# Antibody edits against ribosomal protein uS15

The target, small ribosomal subunit protein uS15 from Herminiimonas arsenicoxydans: MSLEKTSKAAIVADNARGANDTGSPEVQVALLTARINDLNGHFKAHSKDHHSRRGLIMMVNRRKSLLSYLKNKDATRYRDLIAKLGLRK

The starting antibody Fv, with its heavy and light variable domains: VH: QVQLVQSGGGLVKPGGSLRLSCAASGFLIEFHIMSWIRQAPGKGLEWVSDINDDGTDIEYADFVKGRLTISRDNVKNSMYLHMNSLRVEDTAVYYCARGGGNFKVWGQGTLVTVSA VL: EIVMTQSPGTLSLSPGETATLSCRASQMISSGGVAWYQQRRGQAPRLLIYGASYRHTDTPDRFRGSGSGTDFILTISRLEPEDFAVYYCQYTTLDSITFGQGTKLEIK

Computed backbone of the complex, before any changes:
């Protein structure tokens, strides 16, 4: 599952903390959230796709780890990000 | 394709109980925060509650006062609102929605009428 | 506890005009938590804008969100007949979600 190149670039631009930021927790969480939503919408239409379910679980766990890291590093950045993405916690 | 289908509303007397159901199709709720929002007739939107992906983190609006309980069953791909001790002011259309803010997917709404 | 106050309560305009809808927070808030919804008669709400200024997928580009601090604006250019609806702003905190009371956009 992959995002269109233009959609990925827009997500990076909307969540970058500064010029050339492609790897901050904010960017990574935003990209994961978009990928999770996209894959989950596709997954249910093809209900027996165990590889896609495993991929969803991995992406959700990766996102949780990044959010936990950000919460511990900078609580203000964490609160702003989860509010912006609708992820409260 | 992605949708939330609601059921379980109706007319009850004050002090009564109802269970609202919200069934998802086209996606698995187990990967999402789920929420309830209500709207009294002719009035605005009011957030009621949300529940995280595994049910370990739940928030309620202050007006709930322990009378409403959110739950989820990820195996059945469904979410519920258990309503007890209902009051006339609880009369509203109740929406389920996906997310903890930025609600992109909404159910069709279920009317709950509390009337003597 | 943050209150989101929308103005005007009702806005009467004609198709083709530009609507300006205001949402004011009772204190300084982060733009990241601000969203706008459209609700047409008889329908569930629809997300238009998140993060104060980012259009949701499928939101027409005539819808623009702006503002920061306490004052947030939804601007709708070149009004279409389907745009006459009720609009809600929303603010998200760590443990709660607050909606404004709504602005009804109606045909003059």
């Amino acid at each position: 599952m992959s995002l269109e190149k233009t959609s990925k670039a827009a997500i990076v631009a909307d969540n970058a903390r500064g010029a050339n930021d492609t790897g901050s927790p904010e960017v990574q969480v935003a990209l994961l959230t978009a990928r999770i939503n996209d894959l989950n919408g596709h997954f249910k239409a093809h209900s027996k796709d165990h590889h896609s379910r495993r991929g969803l679980i991995m992406m959700v766990n990766r996102r949780k780890s990044l959010l936990s890291y950000l919460k511990n590093k900078d609580a203000t950045r964490y609160r702003d990000l989860i509010a912006k993405l609708g992820l409260r916690k | 394709q992605v949708q939330l289908v609601q059921s379980g509303g109706g007319l009850v007397k004050p002090g009564g109980s109802l269970r609202l159901s919200c069934a998802a199709s086209g996606f698995l709720i187990e990967f999402h925060i789920m929420s309830w929002i209500r709207q009294a007739p002719g009035k605005g939107l009011e957030w009621v509650s949300d529940i995280n992906d595994d049910g370990t983190d739940i928030e309620y609006a202050d007006f709930v006062k322990g009378r409403l309980t959110i739950s989820r069953d990820n195996v059945k791909n469904s979410m519920y609102l258990h309503m007890n001790s209902l009051r006339v002011e609880d009369t509203a259309v109740y929406y389920c929605a996906r997310g903890g803010g930025n609600f992109k997917v909404w159910g069709q709404g279920t009317l709950v009428t509390v009337s003597a | 506890e943050i209150v989101m106050t929308q103005s005007p309560g009702t806005l009467s305009l004609s198709p083709g005009e530009t609507a300006t809808l205001s949402c004011r927070a009772s204190q300084m808030i982060s733009s990241g938590g601000v969203a706008w919804y459209q609700q047409r008669r008889g329908q569930a709400p629809r997300l238009l804008i998140y993060g104060a200024s980012y259009r949701h997928t499928d939101t027409p580009d005539r819808f623009r969100g702006s503002g920061s601090g306490t004052d947030f604006i939804l601007t709708i250019s070149r009004l279409e007949p389907e745009d006459f609806a009720v609009y809600y702003c929303q603010y998200t905190t760590l443990d709660s979600i607050t909606f404004g009371q709504g602005t009804k956009l109606e045909i003059k």

The site spans the target's helical surfaces at Asp14, Asn37 to Gly41, Arg53 to Lys64 and Tyr78 to Leu85, along with loop residue Phe43 and the C-terminal tail, Gly86 to Lys89. Residues labelled heavy or light belong to the antibody, and all others to the target. Numbering is sequential along each chain.

Every structure and binding effect described here is computed rather than measured. Each round tests an edit on the parent sequence, meaning the best design so far.

## 1. Light G32A

With light G32A, the predicted affinity of the binder for the target rises. This CDR-L1 position keeps its backbone hydrogen bond to Lys84, and the added methyl group packs against Asp80, probably filling a small gap beside the helix. Elsewhere, heavy Ile33 and heavy Asp50 gain contact with Lys89, the latter forming a salt bridge. The edit is carried into the parent sequence.

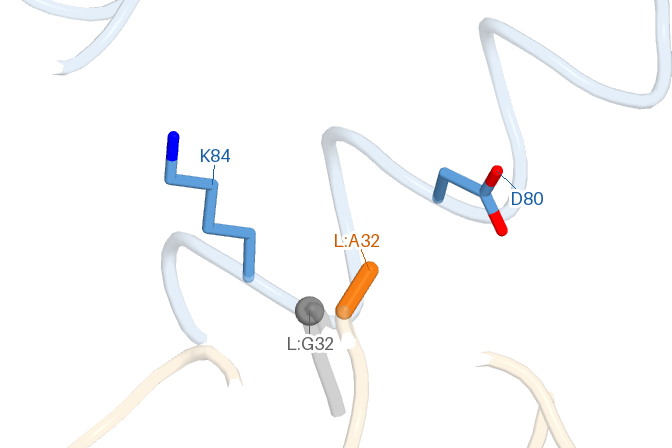
Light G32A beside target Asp80 and Lys84, with the old side chain gray, the new one orange and target residues blue. These views use one predicted model apiece and draw its polar contacts as dashes; the text goes by what most predictions agree on, which may be fewer bonds.

## 2. Heavy F31S

What is modeled in this case is heavy F31S, and it appears to impair binding severely. The phenylalanine in CDR-H1 lies against a hydrophobic patch formed by Leu56, Ile57 and Val60. Serine reaches only Leu56, and its new hydrogen bond to Asn40 seems a poor exchange for that buried surface. Heavy Asp50 and heavy Glu59 also stop packing against Lys89. The phenylalanine stays.

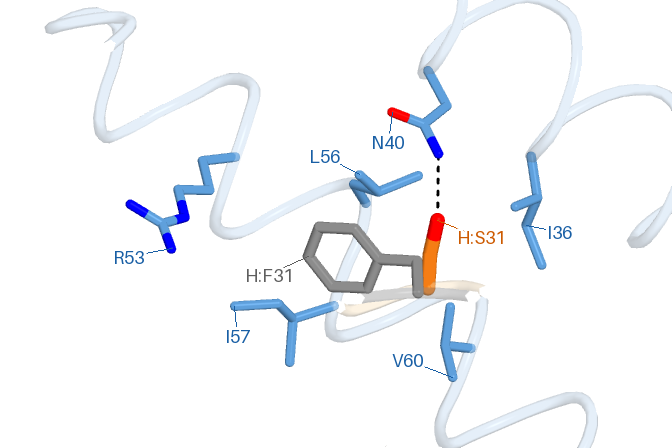
Heavy F31S with target Asn40, Leu56, Ile57, Val60 and neighboring residues.

## 3. Heavy D54E

When introduced into this binder, heavy D54E has essentially no effect on predicted binding. The aspartate in CDR-H2 has no stable contact with the target, while the longer glutamate forms a salt bridge with Lys64. Heavy Asp53 already pairs with that lysine in the starting design, so a second acid may add little. The parent sequence is unchanged.

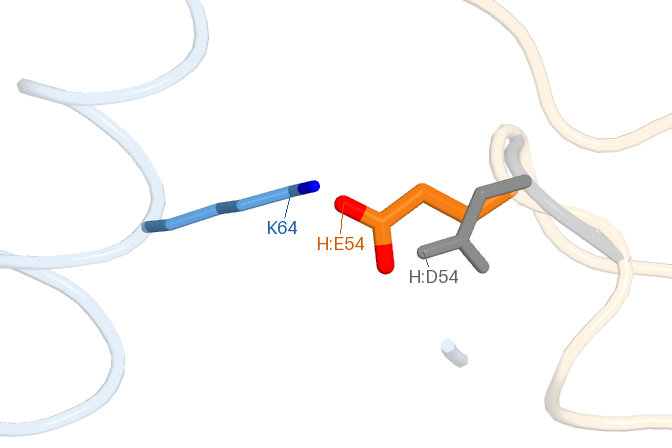
Heavy D54E and target Lys64.

## 4. Light D95N

With light D95N, the computed affinity stays about where it was. Aspartate and asparagine alike only graze Arg88 from this CDR-L3 position. An acid near an arginine can look important, but no salt bridge is lost here, which would explain why the charge is dispensable. The edit is not retained.

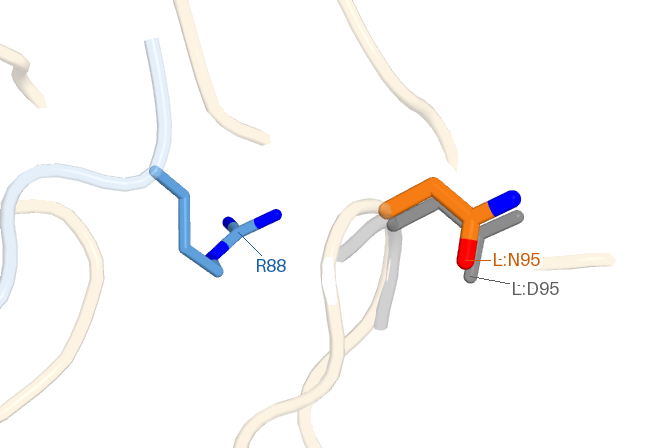
Light D95N next to target Arg88.

## 5. Light Y54F

The model of light Y54F suggests that binding is largely unaffected. Removing the hydroxyl from this CDR-L2 tyrosine costs a hydrogen bond to the backbone of Asp14, but the ring still rests against Asp14 and Lys84. Whatever the position contributes therefore seems to come mainly from the ring. The parent sequence keeps its tyrosine.

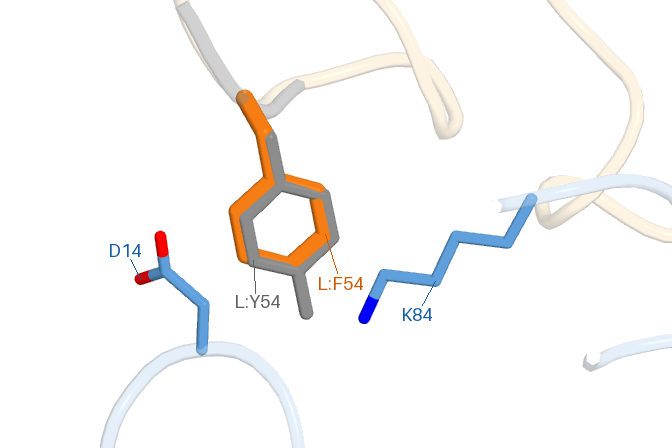
Light Y54F with target Asp14 and Lys84.

## 6. Heavy D50L

Introduced into this binder, heavy D50L is predicted to impair binding. The aspartate in CDR-H2 forms salt bridges with both Arg88 and Lys89, whereas leucine merely packs against Arg88. Heavy Ile33, heavy Asn52 and heavy Asp57 also lose their packing against Lys89. The acid probably holds the basic tail in place for its neighbors, which a hydrocarbon side chain cannot do. The edit is dropped.

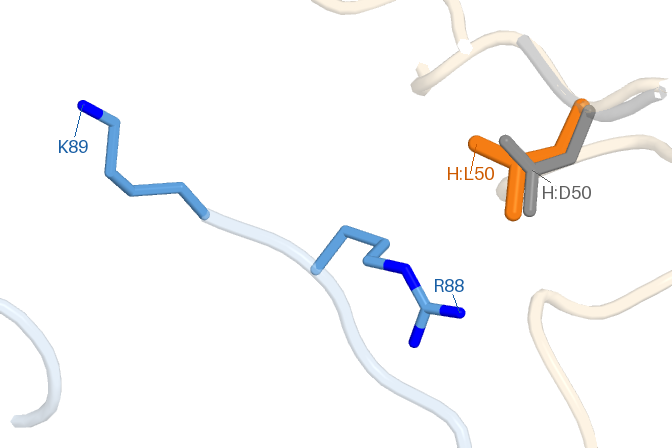
Heavy D50L with target Arg88 and Lys89.

## 7. Light S30Y

With light S30Y, the predicted affinity falls. The serine in CDR-L1 hydrogen-bonds to Asp80, while tyrosine instead packs against Arg79 and hydrogen-bonds to it. Light Thr92 loses contact with Ala83, hinting that the bulky ring disturbs how the light chain sits on this helix. Serine is kept.

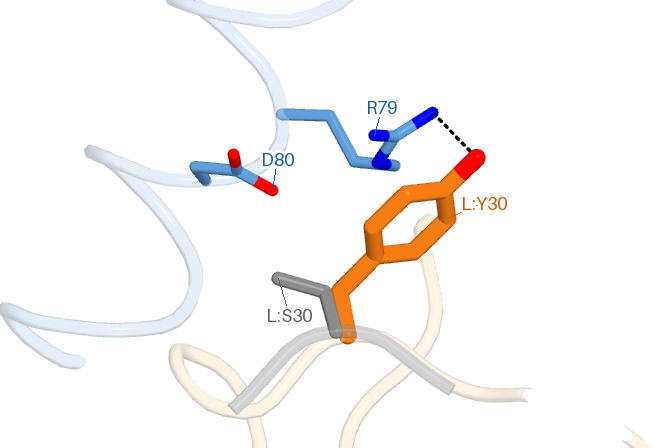
Light S30Y beside target Arg79 and Asp80.

## 8. Heavy R98P

Heavy R98P is modeled here, and it appears to leave binding much the same. The arginine at the base of CDR-H3 only brushes Asn37, and proline makes no lasting contact. Proline removes a charge and restricts the backbone, yet the modeled interface seems to depend little on this position. The edit is not carried forward.

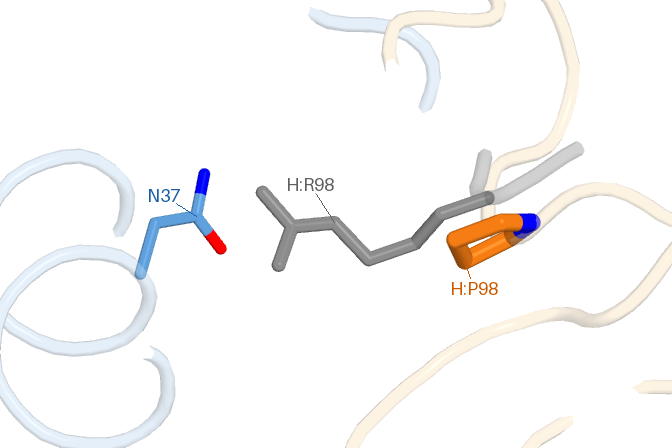
Heavy R98P and target Asn37.

## 9. Light G33Y

In this binder, light G33Y impairs predicted binding. The glycine in CDR-L1 makes only marginal contact with Ala83, whereas tyrosine packs against it and hydrogen-bonds to Asp80. These added contacts do not explain the decline. The loop may need glycine's flexibility, or the ring may be hard to accommodate so close to the helix. The glycine stays.

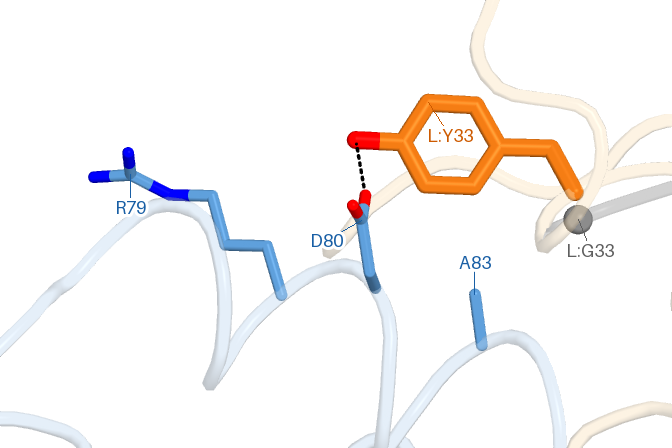
Light G33Y with target Arg79, Asp80 and Ala83.

## 10. Light T92Y

With light T92Y, the computed affinity falls sharply. The threonine in CDR-L3 packs against both Ala83 and Arg88, where the helix gives way to the tail. Tyrosine keeps the Ala83 contact and hydrogen-bonds to the backbone of Leu87, but loses Arg88. Light Tyr54 gains a hydrogen bond to Lys84, while heavy Asp50 stops packing against Lys89. The larger side chain probably crowds the tail, and the edit is discarded.

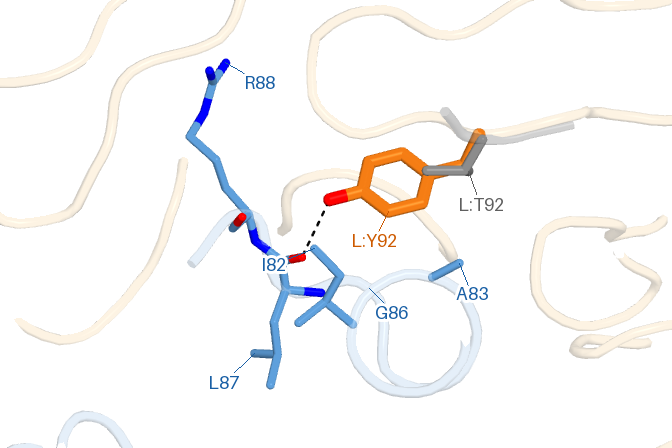
Light T92Y among target Ile82, Ala83, Gly86, Leu87 and Arg88.

## 11. Heavy G26E

What is modeled in this round is heavy G26E, and it appears to make little difference to binding. The glycine in CDR-H1 skims the stretch from Asn40 to Phe43. Glutamate packs against Lys44 and forms a salt bridge with it. At the rim of the site, such a pair may barely repay the cost of taking both charges away from water. The parent sequence stands.

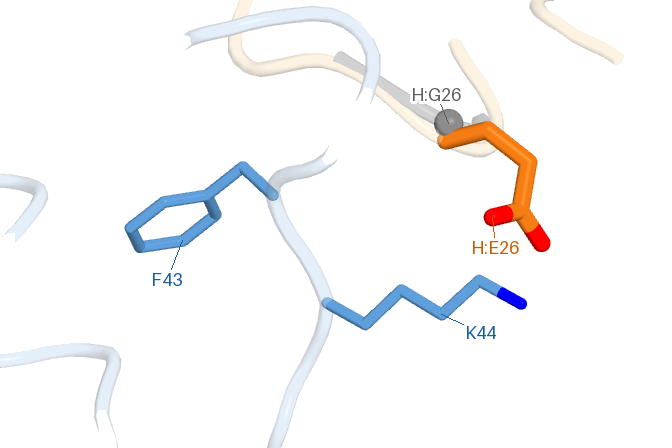
Heavy G26E near target Phe43 and Lys44.

## 12. Heavy H32T

When introduced, heavy H32T has no appreciable effect on predicted binding. The histidine in CDR-H1 hydrogen-bonds to Asn40, which the shorter threonine hardly reaches. That bond seems expendable, perhaps because heavy Phe27 and the backbone of heavy Leu28 also engage Asn40. Histidine remains in the parent sequence.

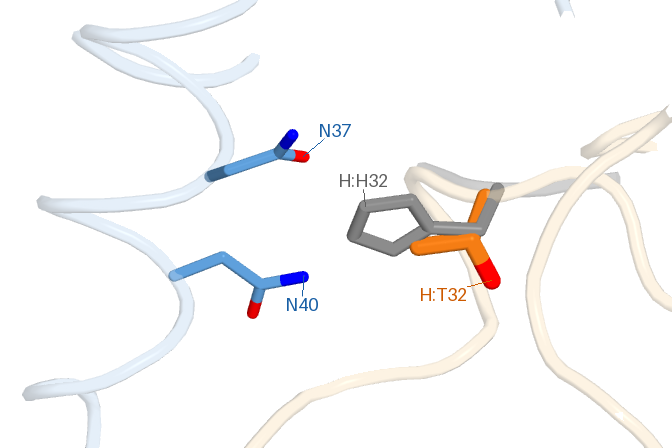
Heavy H32T with target Asn37 and Asn40.

## 13. Heavy N102D

With heavy N102D, the predicted affinity drops steeply. The asparagine in CDR-H3 hydrogen-bonds to the backbone of Lys84, near the end of a helix. The variant cannot be placed reliably on the target, so its contacts are unknown. A likely explanation is that the amide donates to an exposed backbone carbonyl, whereas aspartate cannot donate and brings negative charge to a helix end that disfavors it. Asparagine is kept.

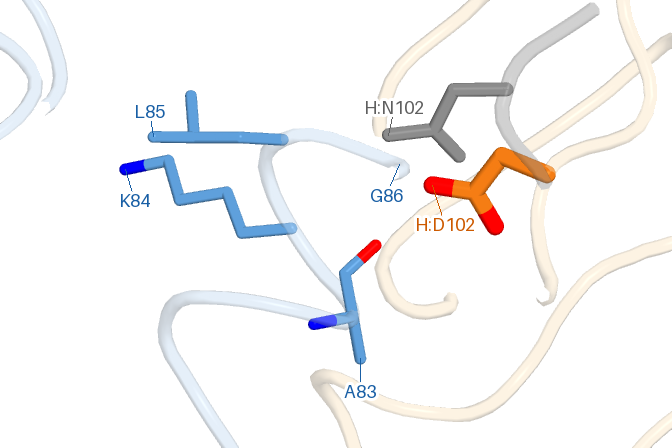
Heavy N102D beside target Ala83, Lys84, Leu85 and Gly86.

## 14. Heavy F27I

Modeling heavy F27I suggests that it impairs binding. Both side chains pack against Asn40 from CDR-H1, so the local contacts do not account for the difference, although heavy Asp50 does lose its packing against Lys89. The flat ring may support the shape of the loop better than a branched side chain does. The edit is set aside.

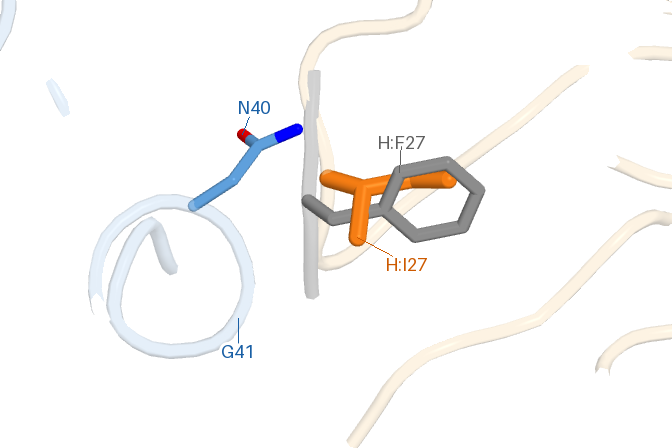
Heavy F27I with target Asn40 and Gly41.

## 15. Heavy G101W

Introduced into this binder, heavy G101W is predicted to impair binding greatly. The glycine in CDR-H3 lightly touches Gly86 and sits between heavy Gly100 and heavy Asn102, which both hydrogen-bond to the target backbone. No trustworthy binding arrangement emerges for the variant. Such a close approach probably leaves no room for tryptophan, and the parent sequence keeps glycine.

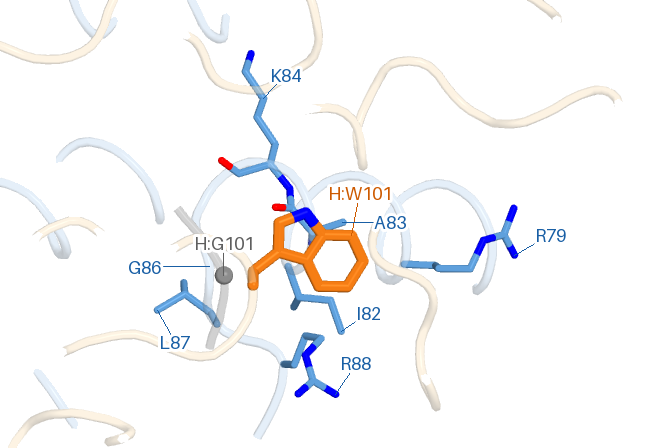
Heavy G101W, laid onto the pose of the parent sequence, with target Ala83, Lys84, Gly86, Leu87 and nearby residues.

## 16. Light S96K

With light S96K, the modeled affinity holds roughly steady. In the parent sequence this CDR-L3 serine has only slight contact with Arg88, and the same is true of lysine. The backbone of light Asp95 gains a hydrogen bond to Arg88, while heavy Glu59 stops packing against Lys89. The new positive charge is presumably tolerated because it scarcely meets the basic tail. The edit is not adopted.

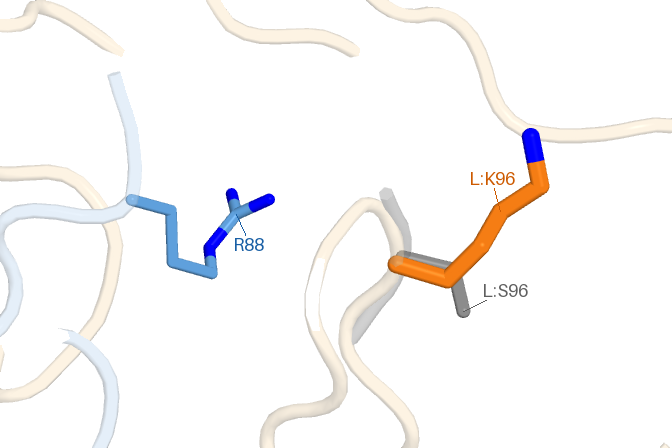
Light S96K and target Arg88.

## 17. Heavy I33G

What is modeled in this case is heavy I33G, and it appears to enhance binding. The isoleucine in CDR-H1 packs against Leu87 and Lys89, while glycine is left with just a faint contact to Lys89. Heavy Phe31, however, gains packing against Arg53. Removing the branched side chain may relieve crowding at the tail or let the loop settle closer to the target. The edit is carried forward.

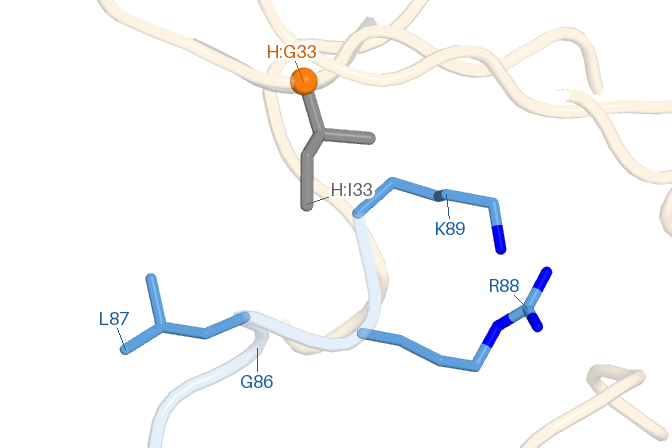
Heavy I33G beside target Gly86, Leu87, Arg88 and Lys89.

## The final design and what the target wants

The best design is light G32A + heavy I33G, which is predicted to bind far better than the starting antibody and has a confidently modeled interface.

Its sequence: VH: QVQLVQSGGGLVKPGGSLRLSCAASGFLIEFHGMSWIRQAPGKGLEWVSDINDDGTDIEYADFVKGRLTISRDNVKNSMYLHMNSLRVEDTAVYYCARGGGNFKVWGQGTLVTVSA VL: EIVMTQSPGTLSLSPGETATLSCRASQMISSAGVAWYQQRRGQAPRLLIYGASYRHTDTPDRFRGSGSGTDFILTISRLEPEDFAVYYCQYTTLDSITFGQGTKLEIK

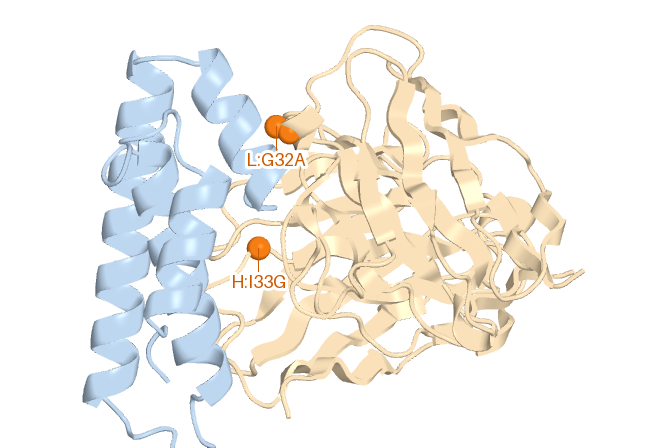
The final complex, with the target pale blue, the binder pale orange and the side chains that differ from the start as orange spheres.

The predictions favor a large hydrophobic side chain at heavy 31, where phenylalanine covers Leu56, Ile57 and Val60, and an aromatic ring at heavy 27 beside Asn40. They favor an acid at heavy 50 to pair with Arg88 and Lys89, and a hydrogen-bond donor at heavy 102, where asparagine meets the backbone of Ala83 and Lys84.

Along the last helix and the tail, they favor small residues: serine at light 30, alanine at light 32, threonine at light 92, and glycine at light 33, heavy 33 and heavy 101. Extra salt bridges to Lys44 or Lys64 bring no predicted gain, and the hydrogen bonds from light Tyr54 and heavy His32 each appear dispensable.

The changes to avoid, on these predictions, are replacing either phenylalanine with a smaller residue, removing the charge at heavy 50, placing an acid at heavy 102, and putting bulky aromatic rings at light 30, light 33, light 92 or heavy 101, even where they offer new contacts.